# A minibinder against a Chitinophaga DUF2004 protein

The target was a DUF2004 domain-containing protein from Chitinophaga, possibly a single domain of it. The site combined several strands, including the end of the chain, with a helical patch and nearby loops.

Target sequence: MQHSLPHFGEINREQLEEYYSVTTAAGINLDLNFEYARIEVDNAEVLGEWLNSIEQLDMQNRAALQQDFEIGEGETREYFRFYIEELQEERMASLVEGANSDQEKAAILLSKLKLRRVGFYPDGKYGTTSYAIFDYTTDIDGWSGDQLLVVKRDAAREIIEIVMES

Starting minibinder, 88 residues: MVRYARLRLDRENGVLIIKIWDNGDDRLLAIVYIYKDNKVKVGNATFTVPAEDKEDFIIDVLREYGVPEEKIKRFMKVIRYFLKKLSE

Folding the sequences together gives this model.
Amino acid sequence: MQHSLPHFGEINREQLEEYYSVTTAAGINLDLNFEYARIEVDNAEVLGEWLNSIEQLDMQNRAALQQDFEIGEGETREYFRFYIEELQEERMASLVEGANSDQEKAAILLSKLKLRRVGFYPDGKYGTTSYAIFDYTTDIDGWSGDQLLVVKRDAAREIIEIVMES
Amino acid sequence: MVRYARLRLDRENGVLIIKIWDNGDDRLLAIVYIYKDNKVKVGNATFTVPAEDKEDFIIDVLREYGVPEEKIKRFMKVIRYFLKKLSE
């Protein structure tokens, strides 16, 4: 049975591939990861709703990353400290020059993040409790590396983890 | 087809988690768990690895799974950082 999904087009709900991948017009890589070869129509509709919500979820993720940075012991601050000071061997103070608060520092640093990939796991492939995983990288001209800041959401759309992945 | 690894620290459970991927089909090949104590898991296999040997153990596993030496060299600084954070 064919089902139309945003970004992916028609899929056969009764003969799923294990993996689907597309790149959006904005350059974001989207992938679908299935453990089973079948998905019920209601569950395919939920997946479609997620695929239509990526921009909204990205905005919500960025607000959560802002708050996580401001806590001081969260993964977001450690991600930037590690990437900037350990990997690039630069001073964080140089990138946030002019900021007078942690809120302003976070806004500057988060403005340098780009959403690169969103992976969907509607049926628990690899044993994951995540429904969607959002991968961000720092986009600074002349800086290299693939250090990821990752936001994981469960099937209820709640953020269950913010983690640095190297 | 290039193989690569991703590391993350689970501070709550005191474990460094390393996932090894095949980039060609975005397939997970193995998960390595490095604990605060001397326990290390590679998939379902458990090993005893003292703290001073964990870096070399991780490097050897990456080589066994075909991660290119260039990527391993870039990874050494990351591995050392996460092992330090795990022990804190």

Nothing here was measured; structures and binding effects alike were computed. Each round mutated the incumbent, the best design so far, and mutations were carried forward only when a variant replaced it.

## Helix 2 and strand 1 at the end of the target chain

Round 1 tested N23E+F75K. Binder N23 sat in a loop with no steady target contact, while F75, in helix 2, rested against target S166. The pair gave a predicted gain and became the incumbent. K75 hydrogen-bonded to the S166 backbone, and E23 stayed free of the target. The pose shifted: binder R6 gained salt bridges to target D135 and E165, while binder R11 and K77 lost theirs. A hydrogen-bond donor may have suited the chain end better than a phenyl ring, but neither mutation was tested alone.

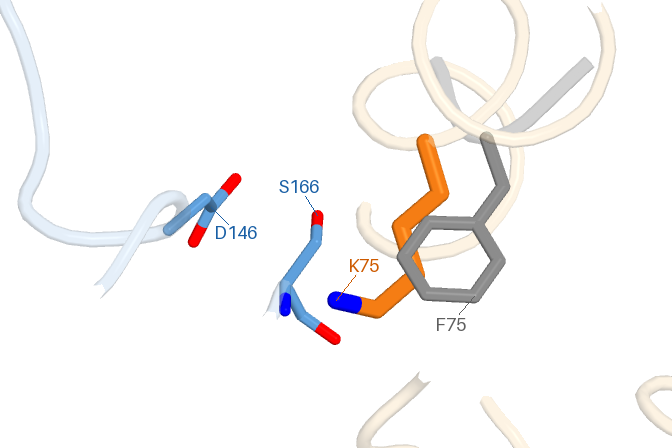
F75K beside target D146 and S166, with the old side chain in gray, the new one in orange and target residues in blue. These views use one predicted model apiece and draw its polar contacts as dashes; a bond that most other predictions lack is treated as absent in the text.

Round 2 made R6K in strand 1, where the arginine bridged target D135 and E165 close to target R117. The predicted loss was large. K6 only grazed target L148 and S166. Since the charge was preserved, the position probably depended on arginine's reach and its broad guanidinium group.

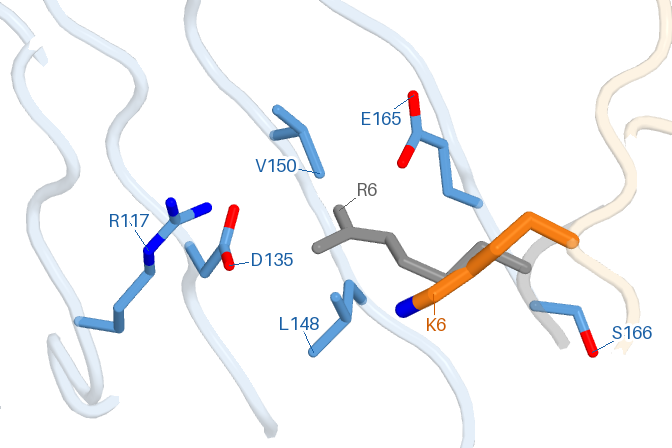
R6K among target R117, D135, L148, E165 and S166.

In round 3, V78I enlarged a helix 2 residue lying against target F82 and S166. Predicted binding was essentially unchanged, and the incumbent stayed. I78 met the same partners, suggesting that the extra carbon fitted but added little.

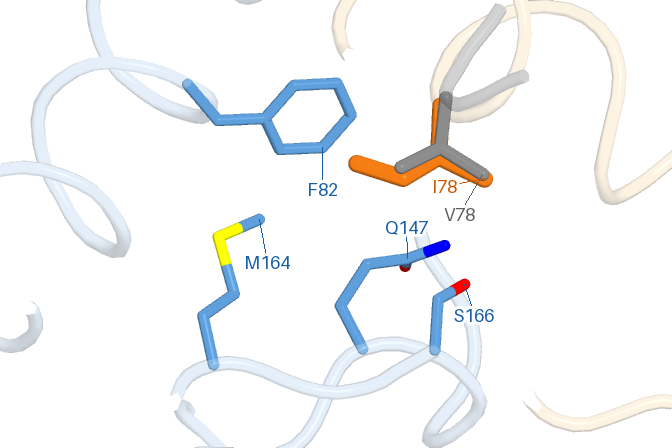
V78I with target F82, Q147, M164 and S166.

Round 4 introduced R74H in helix 2, replacing an arginine salt-bridged to target D146. A predicted loss followed. H74 had no lasting contact, and binder R6 traded its salt bridges for contacts with target L148, S166 and the D146 backbone. Histidine, shorter and mostly neutral, was probably a poor partner for the aspartate.

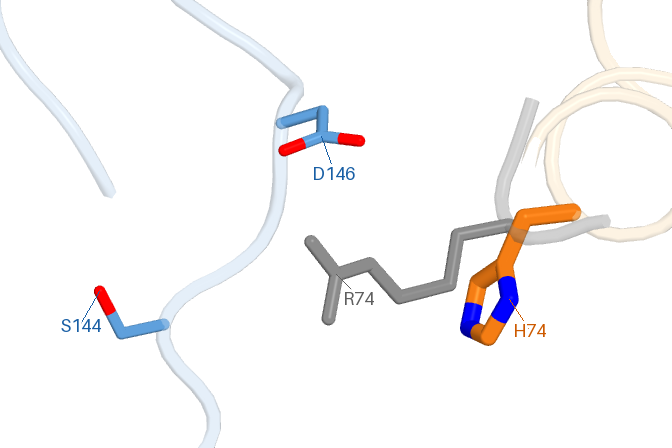
R74H near target S144 and D146.

## The binder's strands and the helix 2 face

Round 5 combined L7K+D26Y. Binder L7, in strand 1, shared a backbone hydrogen bond with target S166. Binder D26, in strand 3, touched target Y19, lay near target D31 and made a backbone hydrogen bond to target Y126. The result was a predicted loss. The backbone bonds survived, Y26 still met Y19, and K7 added contacts with S166, but binder K75 lost its bond to that serine. The lysines may have competed, although an effect of Y26 could not be excluded.

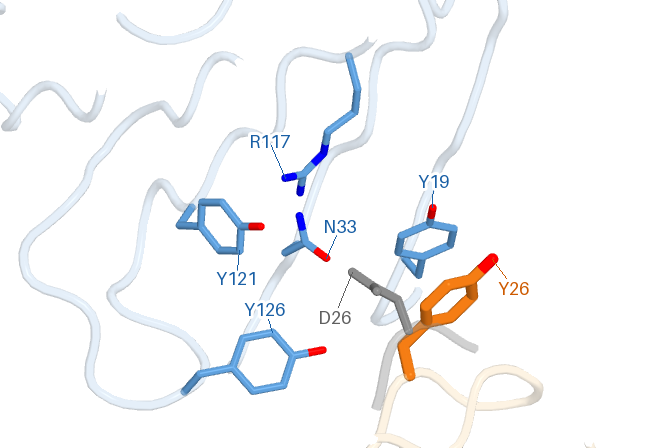
D26Y with target Y19, N33, R117, Y121 and Y126.

Round 6 tried V78H+Y81L in helix 2. V78 had touched target F82 and S166, and Y81 had lain against target F82 and E78, hydrogen-bonding to the latter. The prediction stayed about level, so the pair was not kept. H78 met target L87 and S166, and L81 met target F82, E86 and L87. These contacts, with a salt bridge from binder K77 to target E89, may have offset losing the E78 bond and the salt bridges of binder R6.

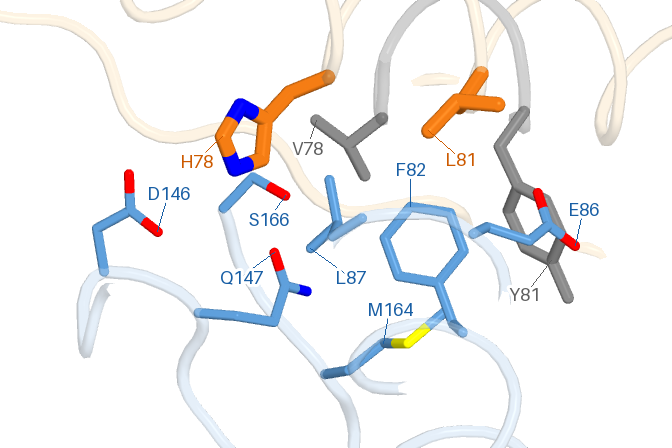
V78H+Y81L with target F82, E86, L87, M164 and S166.

Round 7 returned to the binder arginine paired with target D146, this time with R74W. It produced a predicted loss. The tryptophan found no steady partner. Binder R6 kept its salt bridges here, which pointed more directly to the missing charge pair with D146 as the cause.

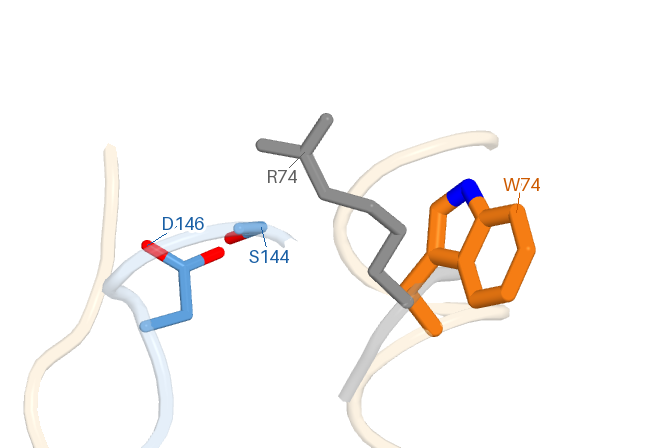
R74W near target S144 and D146.

In round 8, Y81F removed the hydroxyl from the binder tyrosine that bonded to target E78 and leaned on target F82. The variant showed a predicted loss. F81 retained only the F82 contact, and binder R6 lost its bridge to target D135. The hydroxyl probably helped anchor the ring, though round 6 suggested that other contacts could compensate for it.

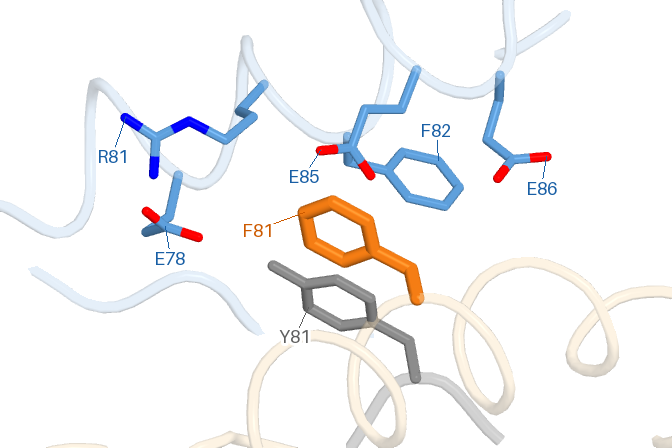
Y81F facing target E78, R81, F82, E85 and E86.

Round 9 paired L28A+R74Q. Binder L28, in strand 3, rested on target Y126, and R74 bridged to target D146. Together the mutations caused a large predicted loss. Neither new residue held a contact, and the salt bridges of binder R6 disappeared. The loss exceeded those of the single R74 mutations, so shortening L28 plausibly contributed, but its share was not isolated.

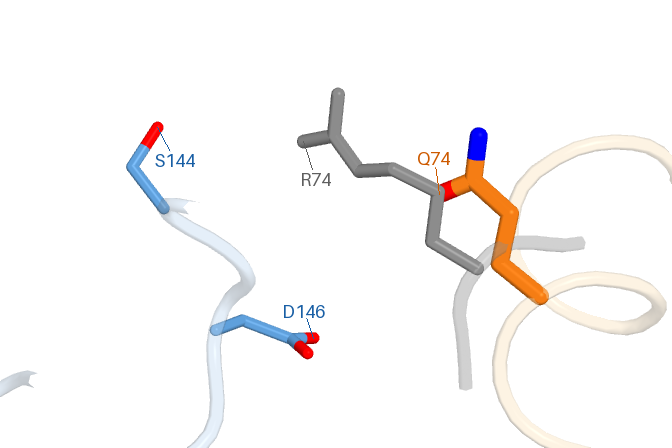
R74Q near target S144 and D146.

## Strand 3, its loop and position 77

Round 10 made D25T in the binder loop before strand 3, where the aspartate only brushed target Y19. This brought a predicted gain and a new incumbent. T25 had no steady target contact, while binder K84 gained a salt bridge to target E86. Removing a negative charge may have helped against an acidic target, but the local contacts did not explain the result.

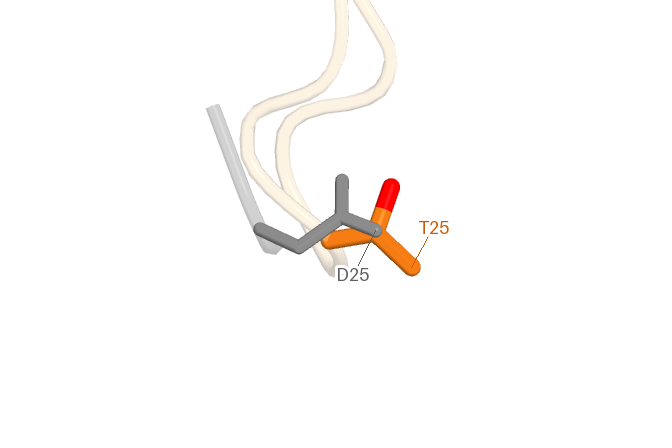
D25T, with no target residue close enough to be drawn.

Round 11 tested L28F+K77M. L28 lay against target Y126, and K77, in helix 2, against target L87. A large predicted loss resulted. M77 reached target F82, E86 and W143, but F28 made no stable contact, and binder K75 lost a hydrogen bond to target S166. The rigid ring may have fitted Y126 less well than leucine did, though M77 could also have been responsible.

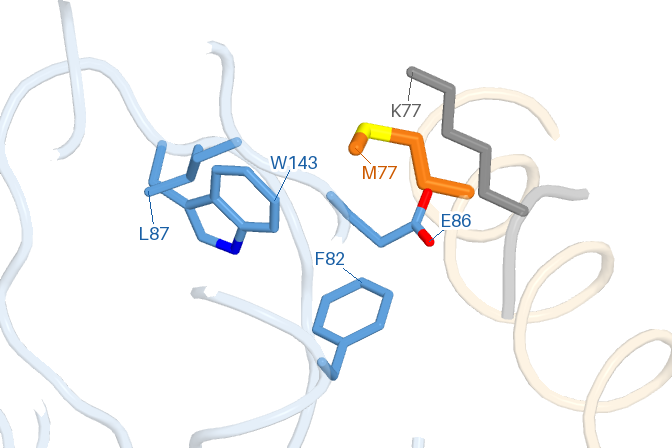
K77M with target F82, E86, L87 and W143.

## Strand 1 and the flanking contacts

Round 12 placed A5L+R6N in strand 1. A5 had only slight contact with target S166, whereas R6 bridged target D135 and E165. The pair incurred a large predicted loss. L5 still only skimmed S166, and N6 hydrogen-bonded to E165 without any salt bridge. That was consistent with round 2, but the effects of these mutations could not be separated.

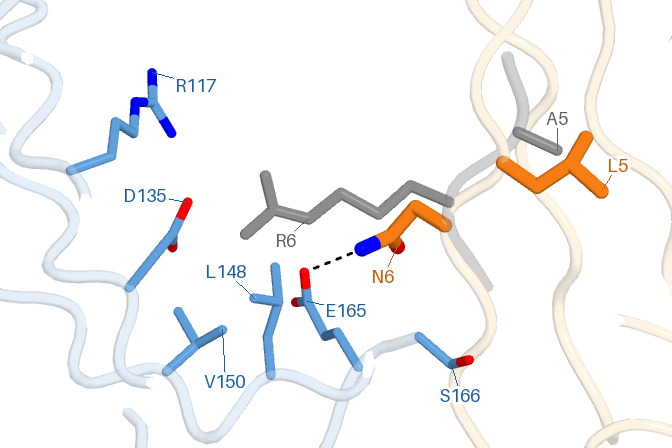
A5L+R6N with target R117, D135, L148, E165 and S166.

Round 13 combined D26G+N44D. Binder D26 touched target Y19 and made a backbone hydrogen bond to target Y126, while loop residue N44 had no regular partner on the target. With a predicted gain, this variant became the incumbent. G26 kept the backbone bond and gave up Y19, D44 remained out of contact, and binder R6 settled against target L148. The side chain at 26 thus appeared dispensable, although the gain could not be assigned to either mutation.

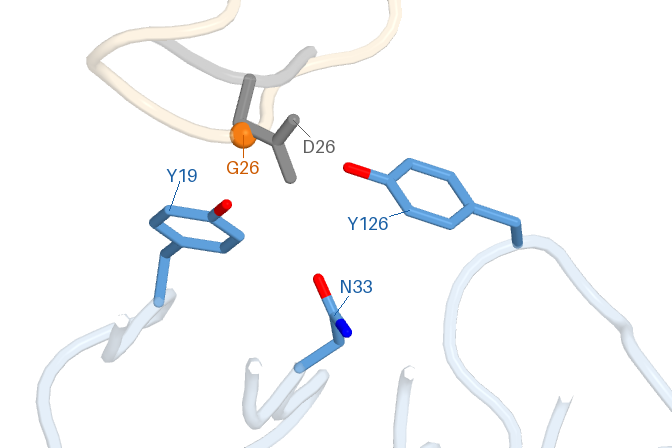
D26G near target Y19, N33 and Y126.

In round 14, K77Y replaced the helix 2 lysine resting on target L87. There was no appreciable predicted change, and K77 was retained. Y77 touched the same leucine, suggesting that a lysine's carbon chain and an aromatic ring served about equally well.

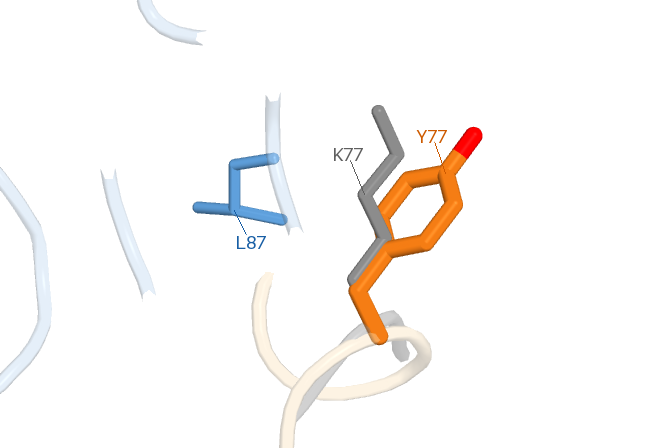
K77Y beside target L87.

Round 15 tried R8Y+L28D. Binder R8, in strand 1, formed a salt bridge with target E161 near target K152 and lay along target E165; L28 contacted target Y126. The outcome was a large predicted loss. Y8 touched target V163 and E165 but lacked the bridge, and D28 scarcely reached Y126. Binder W21 also lost Y126, and binder R27 lost its bridge to target E18. Either removing the charge pair or placing a carboxylate in a nonpolar contact could have accounted for it.

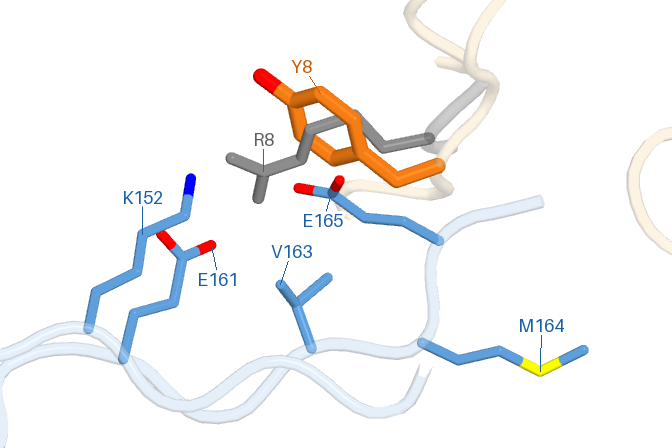
R8Y with target K152, E161, V163, M164 and E165.

Round 16 tested A5L alone, at the strand 1 alanine that lightly touched target S166. It led to a large predicted loss. L5 made similarly faint contact, while binder K75 lost its bond to the S166 backbone. The added bulk may have disturbed the binder's own packing, though the contacts did not establish that. A5L could therefore have explained much of round 12 without R6N.

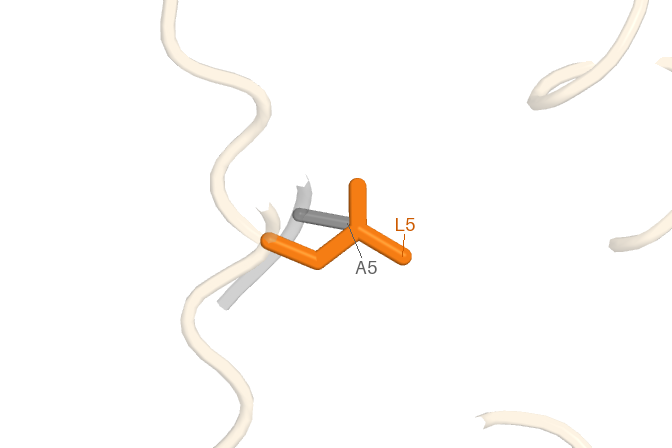
A5L, with no target residue near enough to be shown.

## The whole interface

The best design was the incumbent from round 13, carrying N23E+D25T+D26G+N44D+F75K. It showed a large predicted gain over the start, and its interface was modelled with confidence.

Final sequence: MVRYARLRLDRENGVLIIKIWDEGTGRLLAIVYIYKDNKVKVGDATFTVPAEDKEDFIIDVLREYGVPEEKIKRKMKVIRYFLKKLSE

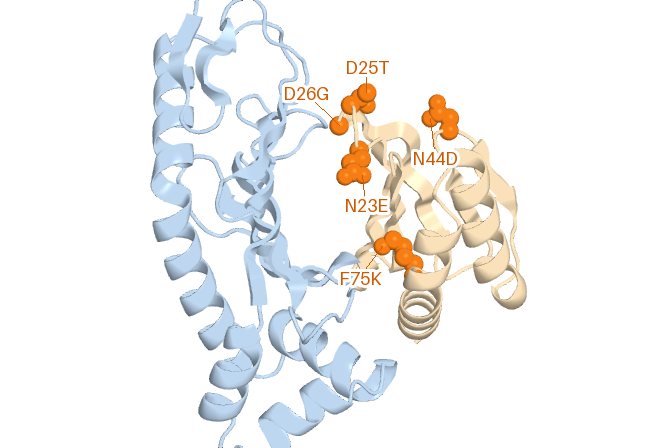
The final complex, with the target in pale blue, the binder in pale orange and side chains that differ from the start as orange spheres.

The predictions favored binder arginines facing the target's acidic residues: R6 at D135 and E165, R74 at D146 and, on weaker evidence, R8 at E161. Target S166 was held by the backbone of binder L7 and by binder K75. Against the target's helical patch, the predictions preferred tyrosine to phenylalanine at binder position 81, while accepting valine or isoleucine at 78, lysine or tyrosine at 77, and the H78 and L81 combination. At target Y126 they favored binder L28, although it was only replaced alongside other mutations, and glycine at 26 sufficed for the backbone bond. In the adjoining loop, threonine was preferred to aspartate at 25.

The changes to avoid, by these predictions, were replacing binder R6 even with lysine, removing the charge at 74, putting a bulky leucine at 5 and, less certainly, exchanging R8 or L28 or adding a lysine at 7.